Scientist: Which surface of the target does the binder cover?

Colleague: A stretch of strands, the loops beside them and part of a helix on the Holliday junction resolvase from Candidatus Marsarchaeota. The binder is a nanobody. All structures and outcomes here come from computation, not from experiment.

Scientist: The target sequence is: MVNANKASRRKGWGYRKKKNPKNRNYVRGRAREYRVIRRLLKEGAVWVVRSYASHGPIDITAVFPDRVRLIQVKKEYLPPKERRELEGLALSFSAQNIQVEVWLSKNGRFQIEVIKPPRNS

The starting nanobody, numbered sequentially rather than by an antibody scheme, is: EVQLVESGGGLVQPGGSLTLSCAASGFTSNFFFMAWYRQAPGKKRELVAGISWSGSIHYMDSVKGRFTISRDNAKNSVYLQMNSLRAEDTAVYYCATLAYYSGSFSWVWGQGTLVTVSS

Here is the predicted structure of the unmutated complex.
């Protein structure tokens, strides 16, 4: 069967490798993201944007009237290396009304944590 | 790093049309969206329209049906077709994105393009 995953790989706005929609891990990941999106819209997000394959760890960008929330969605667990990556992302946000968050999916529920920059000595 | 350059502003009569363009350079990430904001003198900057990489589109209520956002991925460009222009559409229009570079996210703004709607 010819694979339908033929997304353009040119560098530029909006071009990216398209994820294979038939992969079970991909399908489960999409379902979790849709649940996050629905909750964000219910919470008052004006516009919610999904990320696809990228350099950054952010899965969902949610625009609110007063701030932007950058969200990584994970199953069960945030490894320490990935935590440090998110903490690094949080370092430059104080003047920009941007929050970095991780939403952990456990037992059919989300545990939500706002990621702070590492404490700087 | 991402840079944004707007063009296409100008003076137009009420009921007229303009097309704004936003050319992006330096993109290294696939999860940007592009948005048009505007700011009239003495007023807050407001979101006018946005388009995501997946084609999801948002418009503020007062421009729905009159403005159309579109993109050309090959040219890294986003367009705002503005029809049935009104005096209250007079503003500086800014293209904006949330860009990822050097391990961080930041707003990136163009320098703006002036749209004046006047008799």
């Amino acid at each position: 069967m010819v694979n339908a995953n033929k997304a353009s790989r040119r560098k530029g706005w909006g071009y990216r490798k398209k994820k294979n929609p038939k992969n079970r891990n991909y399908v489960r990941g999409r379902a979790r993201e849709y649940r996050v999106i629905r909750r964000l819209l219910k919470e008052g997000a004006v516009w919610v944007v999904r990320s696809y394959a990228s350099h950054g760890p952010i899965d969902i960008t949610a625009v609110f009237p007063d701030r932007v929330r950058l969200i990584q969605v994970k199953k069960e667990y945030l490894p320490p290396k990935e935590r440090r990556e998110l903490e690094g992302l949080a370092l430059s946000f104080s003047a920009q009304n941007i929050q970095v968050e991780v939403w952990l999916s456990k037992n059919g529920r989300f545990q939500i944590e706002v990621i702070k920059p590492p404490r700087n000595s | 790093e991402v840079q944004l350059v707007e063009s296409g502003g100008g003076l137009v009569q009420p009921g007229g049309s303009l097309t704004l363009s936003c050319a992006a350079s330096g993109f290294t990430s696939n999860f940007f969206f592009m948005a048009w904001y505007r700011q009239a003198p003495g007023k807050k900057r407001e979101l006018v329209a946005g388009i995501s990489w997946s084609g999801s589109i948002h418009y503020m209520d007062s421009v729905k049906g009159r403005f159309t956002i579109s993109r050309d991925n090959a040219k890294n460009s986003v367009y705002l077709q503005m029809n049935s222009l009104r005096a209250e559409d007079t503003a500086v229009y800014y293209c904006a994105t949330l860009a990822y570079y050097s391990g961080s996210f930041s707003w990136v703004w163009g320098q703006g393009t002036l749209v004046t709607v006047s008799s």

Does the binder bind the target better with F32I?

Colleague: Yes, it is predicted to bind far better. With phenylalanine at this CDR1 position, the nanobody has no reliable placement on the target. With isoleucine it settles, and I32 rests against target H55 and T61. A compact nonpolar side chain probably fits where the ring does not. This design becomes the baseline.

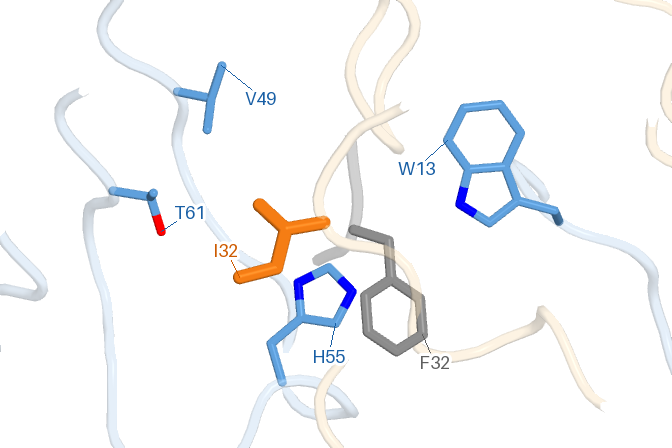
F32I is shown with target W13, V49, H55 and T61, the old side chain in gray, the new in orange and the target residues in blue. Here and below, any dashes link polar atoms that lie close in one sampled model; only those that persist from model to model count as bonds in the text.

Scientist: Estimate whether F105Y improves, impairs or maintains binding.

Colleague: It likely maintains it. In CDR3, F105 lies against target I58, L70, L89 and F93. Tyrosine keeps those contacts, reaches target H55 and P57, and hydrogen bonds to the backbone of H55 and I58. Contacts also appear elsewhere, yet none of this brings a clear gain, so F105 stays.

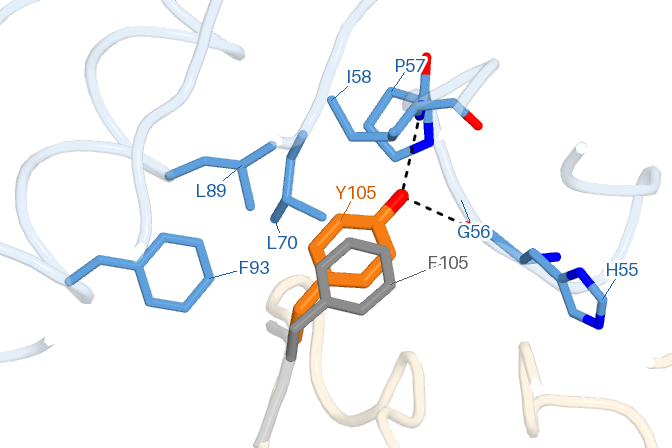
F105Y is shown with target H55, P57, I58, L70, L89 and F93.

Scientist: Would F27W be a step backward for this binder?

Colleague: No, the prediction is more like standing still. Neither ring at this CDR1 position makes lasting contact with the target. Binder F31 loses a backbone hydrogen bond to target H55, and binder W53 stops touching that histidine, at no evident cost. The baseline is unchanged.

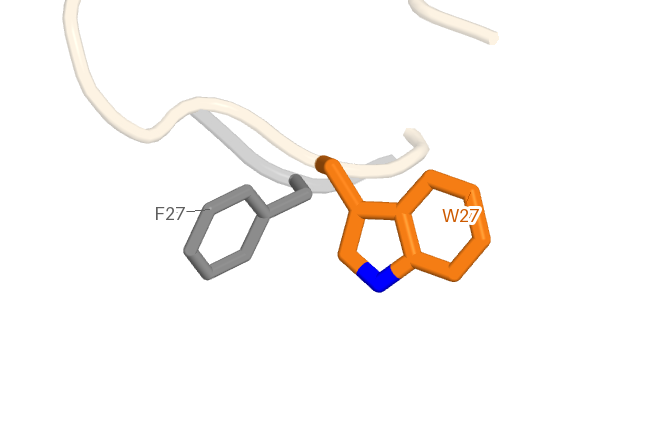
F27W is shown with the old binder laid onto the new pose and no target residue close enough to draw.

Scientist: Briefly: I32V and binding?

Colleague: No real effect is predicted. Valine, one carbon smaller, keeps the contact with target T61 but no longer reaches H55. That suggests a small, branched, nonpolar side chain is enough here. I32 is retained.

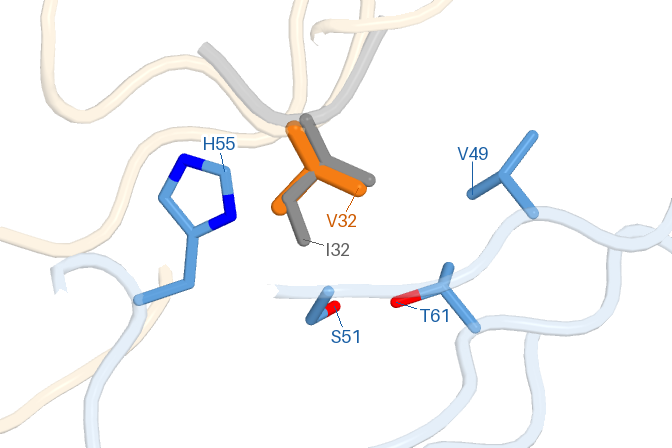
I32V is shown with target V49, S51, H55 and T61.

Scientist: Is the S29H variant predicted to be the better binder here?

Colleague: No, it is predicted to be comparable. S29 in CDR1 only grazes target W13, S54 and H55, and histidine finds no consistent partner. There seems to be little to lose at this position, and the serine stays.

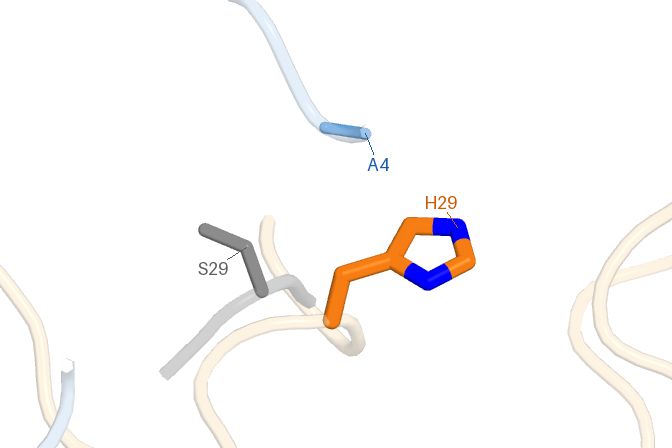
S29H is shown with target A4, the old binder laid onto the new pose.

Scientist: Does the binder do better with H58Y?

Colleague: No, computed binding is about the same. H58 in CDR2 hydrogen bonds to the backbone of target V46 and leans on W47. Tyrosine touches both but gives up the bond, while binder S29 and S56 gain hydrogen bonds to target S54 and W47, respectively. These changes may cancel out, and the substitution is not kept.

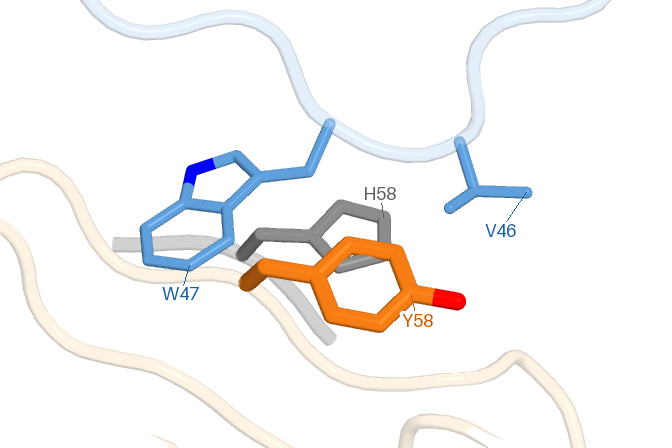
H58Y is shown with target V46 and W47.

Scientist: Would you expect W53L to improve, impair or maintain binding?

Colleague: It likely maintains it. Leucine at this CDR2 position meets the same target residues as tryptophan: W13, G14, Y52 and H55. Binder S56 adds a hydrogen bond to target W47, and binder F105 reaches target H55. The large ring appears dispensable, though the baseline keeps it.

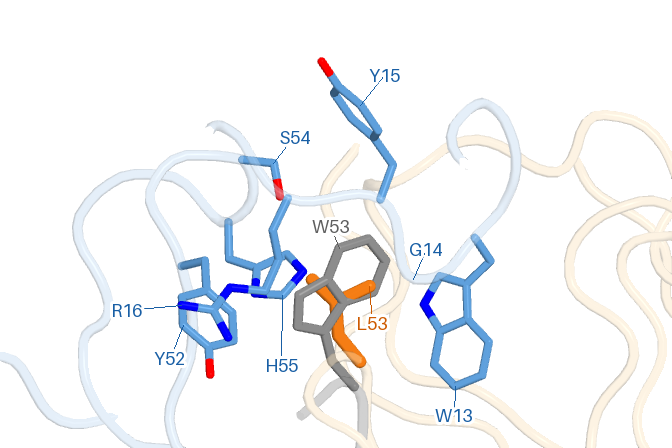
W53L is shown with target W13, G14, Y52 and H55 among its neighbors.

Scientist: Would I32K be a step backward?

Colleague: Yes, predicted binding is far worse. Isoleucine sits against target H55 and T61, whereas with lysine the nanobody can no longer be placed with confidence. Burying a long, charged side chain is probably costly. Of the four residues at this position, only the compact nonpolar pair fares well, and I32 stays.

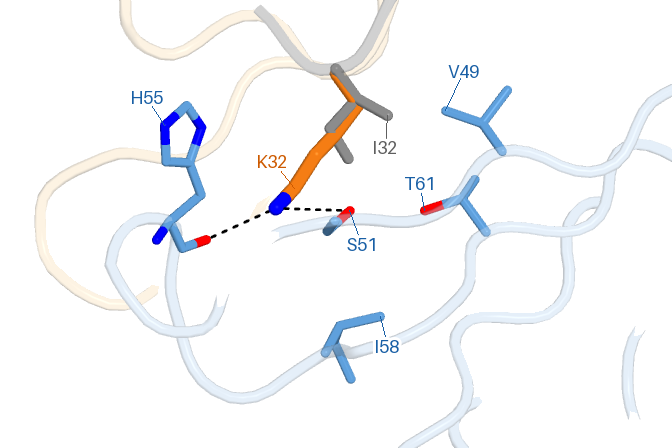
I32K is shown with target V49, S51, H55, I58 and T61.

Scientist: In short, what does F33L do to binding?

Colleague: It is predicted to improve it. F33 in CDR1 touches target W47 and V63, while leucine keeps only W47, and the nanobody shifts. Binder W53 gains a hydrogen bond to the backbone of target R50, and binder L98 meets target T61. In exchange, binder F31 and S104 lose hydrogen bonds to target H55 and S92, and binder S52 leaves target W47. The smaller side chain may let the whole binder seat better. This is the new baseline.

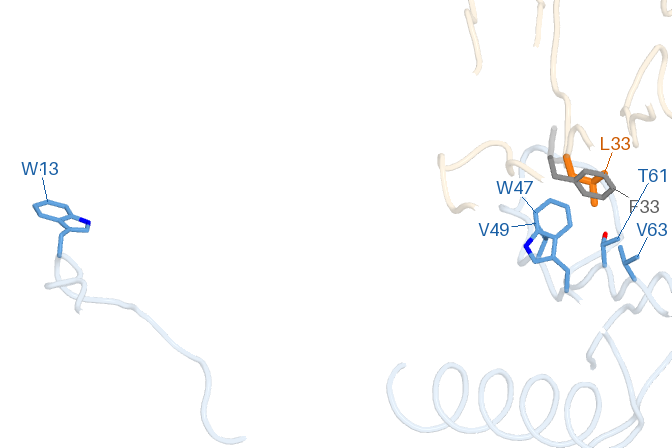
F33L is shown with target W13, W47, V49, T61 and V63.

Scientist: Is the G50Y variant predicted to be the better binder?

Colleague: No, it is predicted to be far worse. G50 in CDR2 just brushes target W47, and with tyrosine there is no dependable arrangement of the two proteins. Glycine has only a hydrogen for a side chain, so the likely reason is a lack of room for a ring. G50 remains.

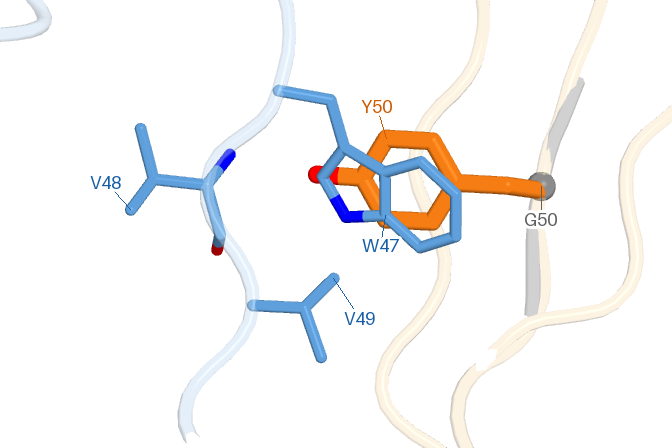
G50Y is shown with target W47, V48 and V49, the variant laid onto the earlier design's pose.

Scientist: On this baseline, does the binder bind better with H58Y?

Colleague: No, the prediction is again about the same. Tyrosine trades the hydrogen bond to the backbone of target V46 for close contact with that residue, and still lies against W47. Binder framework residue L47 also reaches target V63. Either ring seems to serve, and H58 stays.

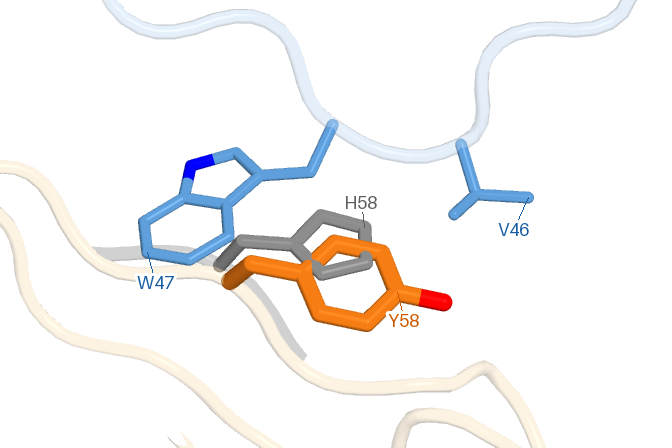
H58Y is shown beside target V46 and W47.

Scientist: Estimate whether W53D improves, impairs or maintains binding.

Colleague: It likely maintains it. W53 now bonds to the backbone of target R50 and rests on S51, Y52 and H55, whereas aspartate only skims R50 and Y52. Nearby binder serines may compensate: S52 touches target W47, S54 touches target Y52, and S56 hydrogen bonds to target W47. The baseline holds.

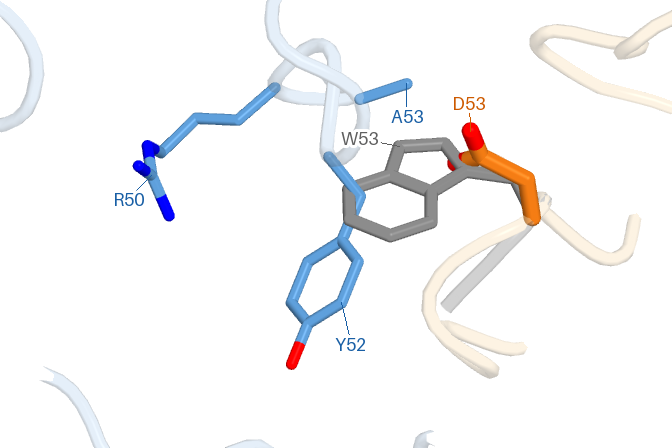
W53D is shown with target R50, Y52 and A53, the old binder laid onto the new pose.

Scientist: Would W53Y set the binder back?

Colleague: No, it is expected to stand still. Tyrosine keeps only the contact with target Y52 and loses the hydrogen bond to the R50 backbone. With leucine, aspartate and tyrosine all tolerated, this position seems less important than its contacts suggest. W53 is carried on.

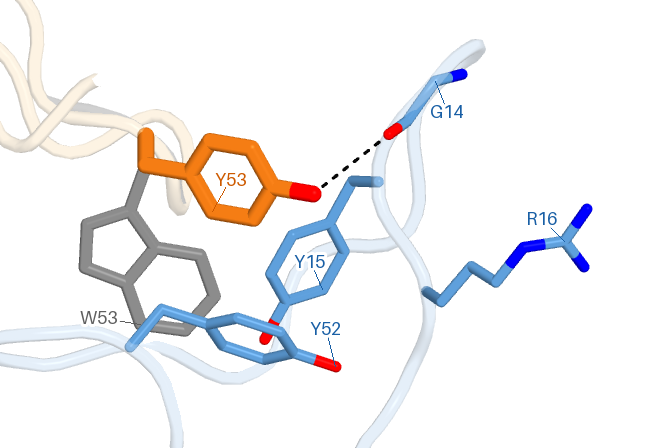
W53Y is shown with target G14, Y15, R16 and Y52, the old binder laid onto the new pose.

Scientist: Briefly: Y100S and binding?

Colleague: No clear effect is predicted. Y100 in CDR3 covers target H55 and G56. Serine loses G56 but still touches H55 and hydrogen bonds to its backbone. Meanwhile, binder F105 leaves target L89 and F93, and binder W107 picks up F93. It looks like an even exchange, and Y100 stays.

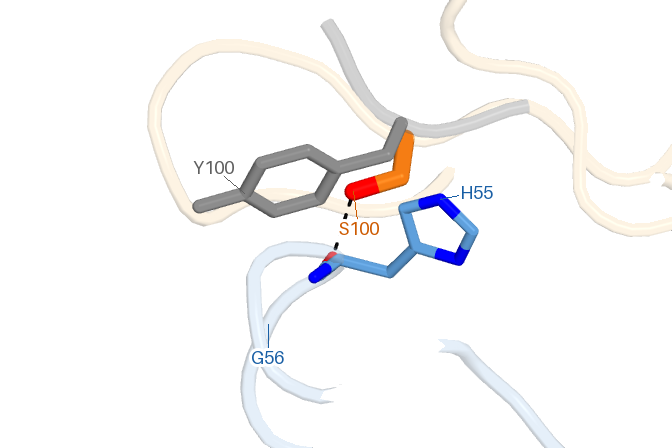
Y100S is shown with target H55 and G56, the old binder laid onto the new pose.

Scientist: Is Y101R predicted to make a better binder?

Colleague: No, a comparable one is predicted. Neither tyrosine nor arginine at this CDR3 position engages the target steadily, which probably explains why adding a positive charge matters so little. The substitution is left out.

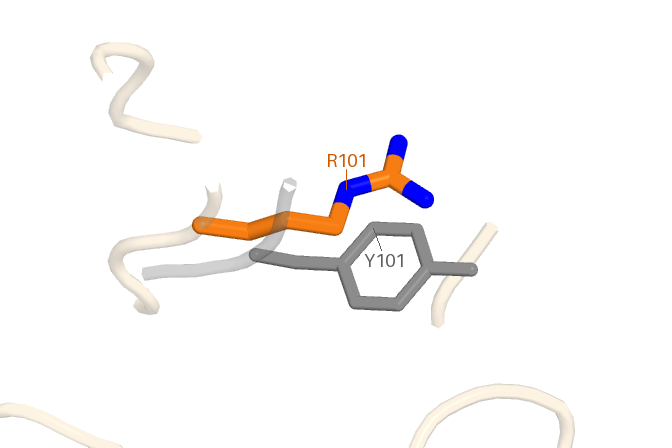
Y101R is shown with the old binder laid onto the new pose and no target residue near enough to draw.

Scientist: Does the binder bind the target better with A35F?

Colleague: No, modelled binding is far worse. A35 in CDR1 makes only glancing contact with target W47. Phenylalanine presses against it, but the nanobody moves. Binder L47 loses target W47, binder W53 loses its bond to target R50, and binder L98 loses target T61. The added bulk probably pushes the surfaces out of register, so A35 stays.

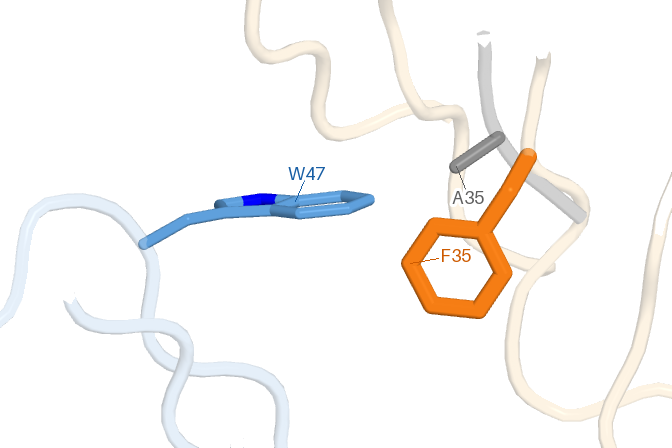
A35F is shown with target W47.

Scientist: On the present baseline, does F105Y improve, impair or maintain binding?

Colleague: It likely improves it. Both rings nestle against target H55, G56, P57, I58, L89 and F93, but tyrosine adds hydrogen bonds to the backbone of H55 and I58. Its hydroxyl plausibly satisfies polar groups at the edge of a nonpolar patch. The same bonds bring no clear gain in the design with F33, so the benefit may depend on the shift that accompanies F33L, though the contacts alone do not settle why. This becomes the baseline.

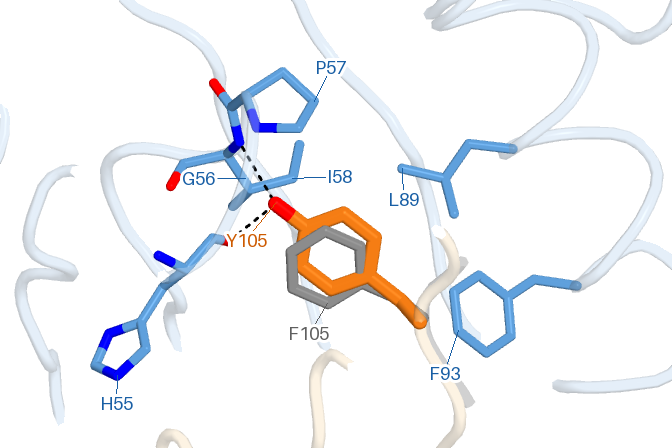
F105Y is shown with target H55, G56, P57, I58, L89 and F93.

Scientist: Would S106F be a step backward?

Colleague: No, predicted binding stays about level. Serine at this CDR3 position hardly reaches target F93, and phenylalanine does no more. Placing one aromatic ring near another does not ensure that they pack together. S106 is kept.

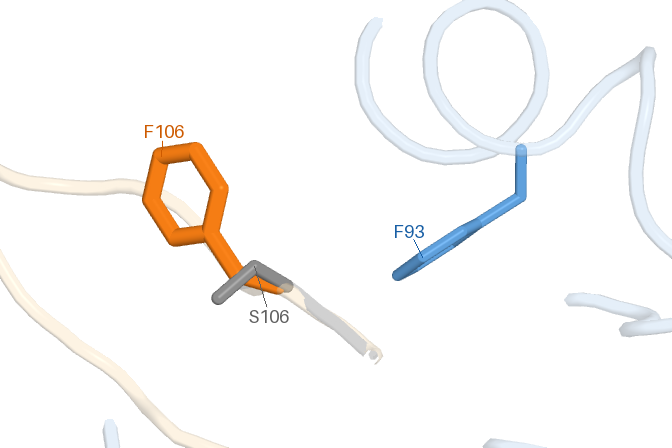
S106F is shown with target F93.

Scientist: Which design ranks best overall?

Colleague: The one carrying F32I/F33L/F105Y. Its interface is confidently modelled, and it is predicted to bind far better than the start. Its sequence is: EVQLVESGGGLVQPGGSLTLSCAASGFTSNFILMAWYRQAPGKKRELVAGISWSGSIHYMDSVKGRFTISRDNAKNSVYLQMNSLRAEDTAVYYCATLAYYSGSYSWVWGQGTLVTVSS

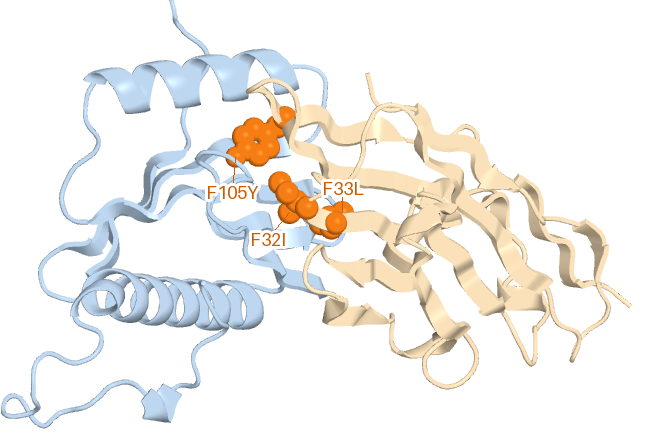
The whole final complex is shown with the target in pale blue, the binder in pale orange and the side chains that differ from the start as orange spheres.

Scientist: What does this target want from a binder?

Colleague: The predictions favor a compact nonpolar side chain at binder position 32, near target H55, and leucine over phenylalanine at 33, against target W47. With those in place, they favor tyrosine at 105, which covers target I58, L89 and F93 while bonding to the loop backbone.

Around these, binder L47 and H58 flank target W47, binder L98 meets target T61, and binder W107 lies on target V68 and I98. Binder positions 53, 58 and 100 touch the target but accept the alternatives considered, and the substitutions at 27, 29, 101 and 106 offer no predicted gain.

The predictions disfavor lysine or phenylalanine at binder position 32, and large rings at 35 and 50, where small residues appear to leave the room that target W47 needs.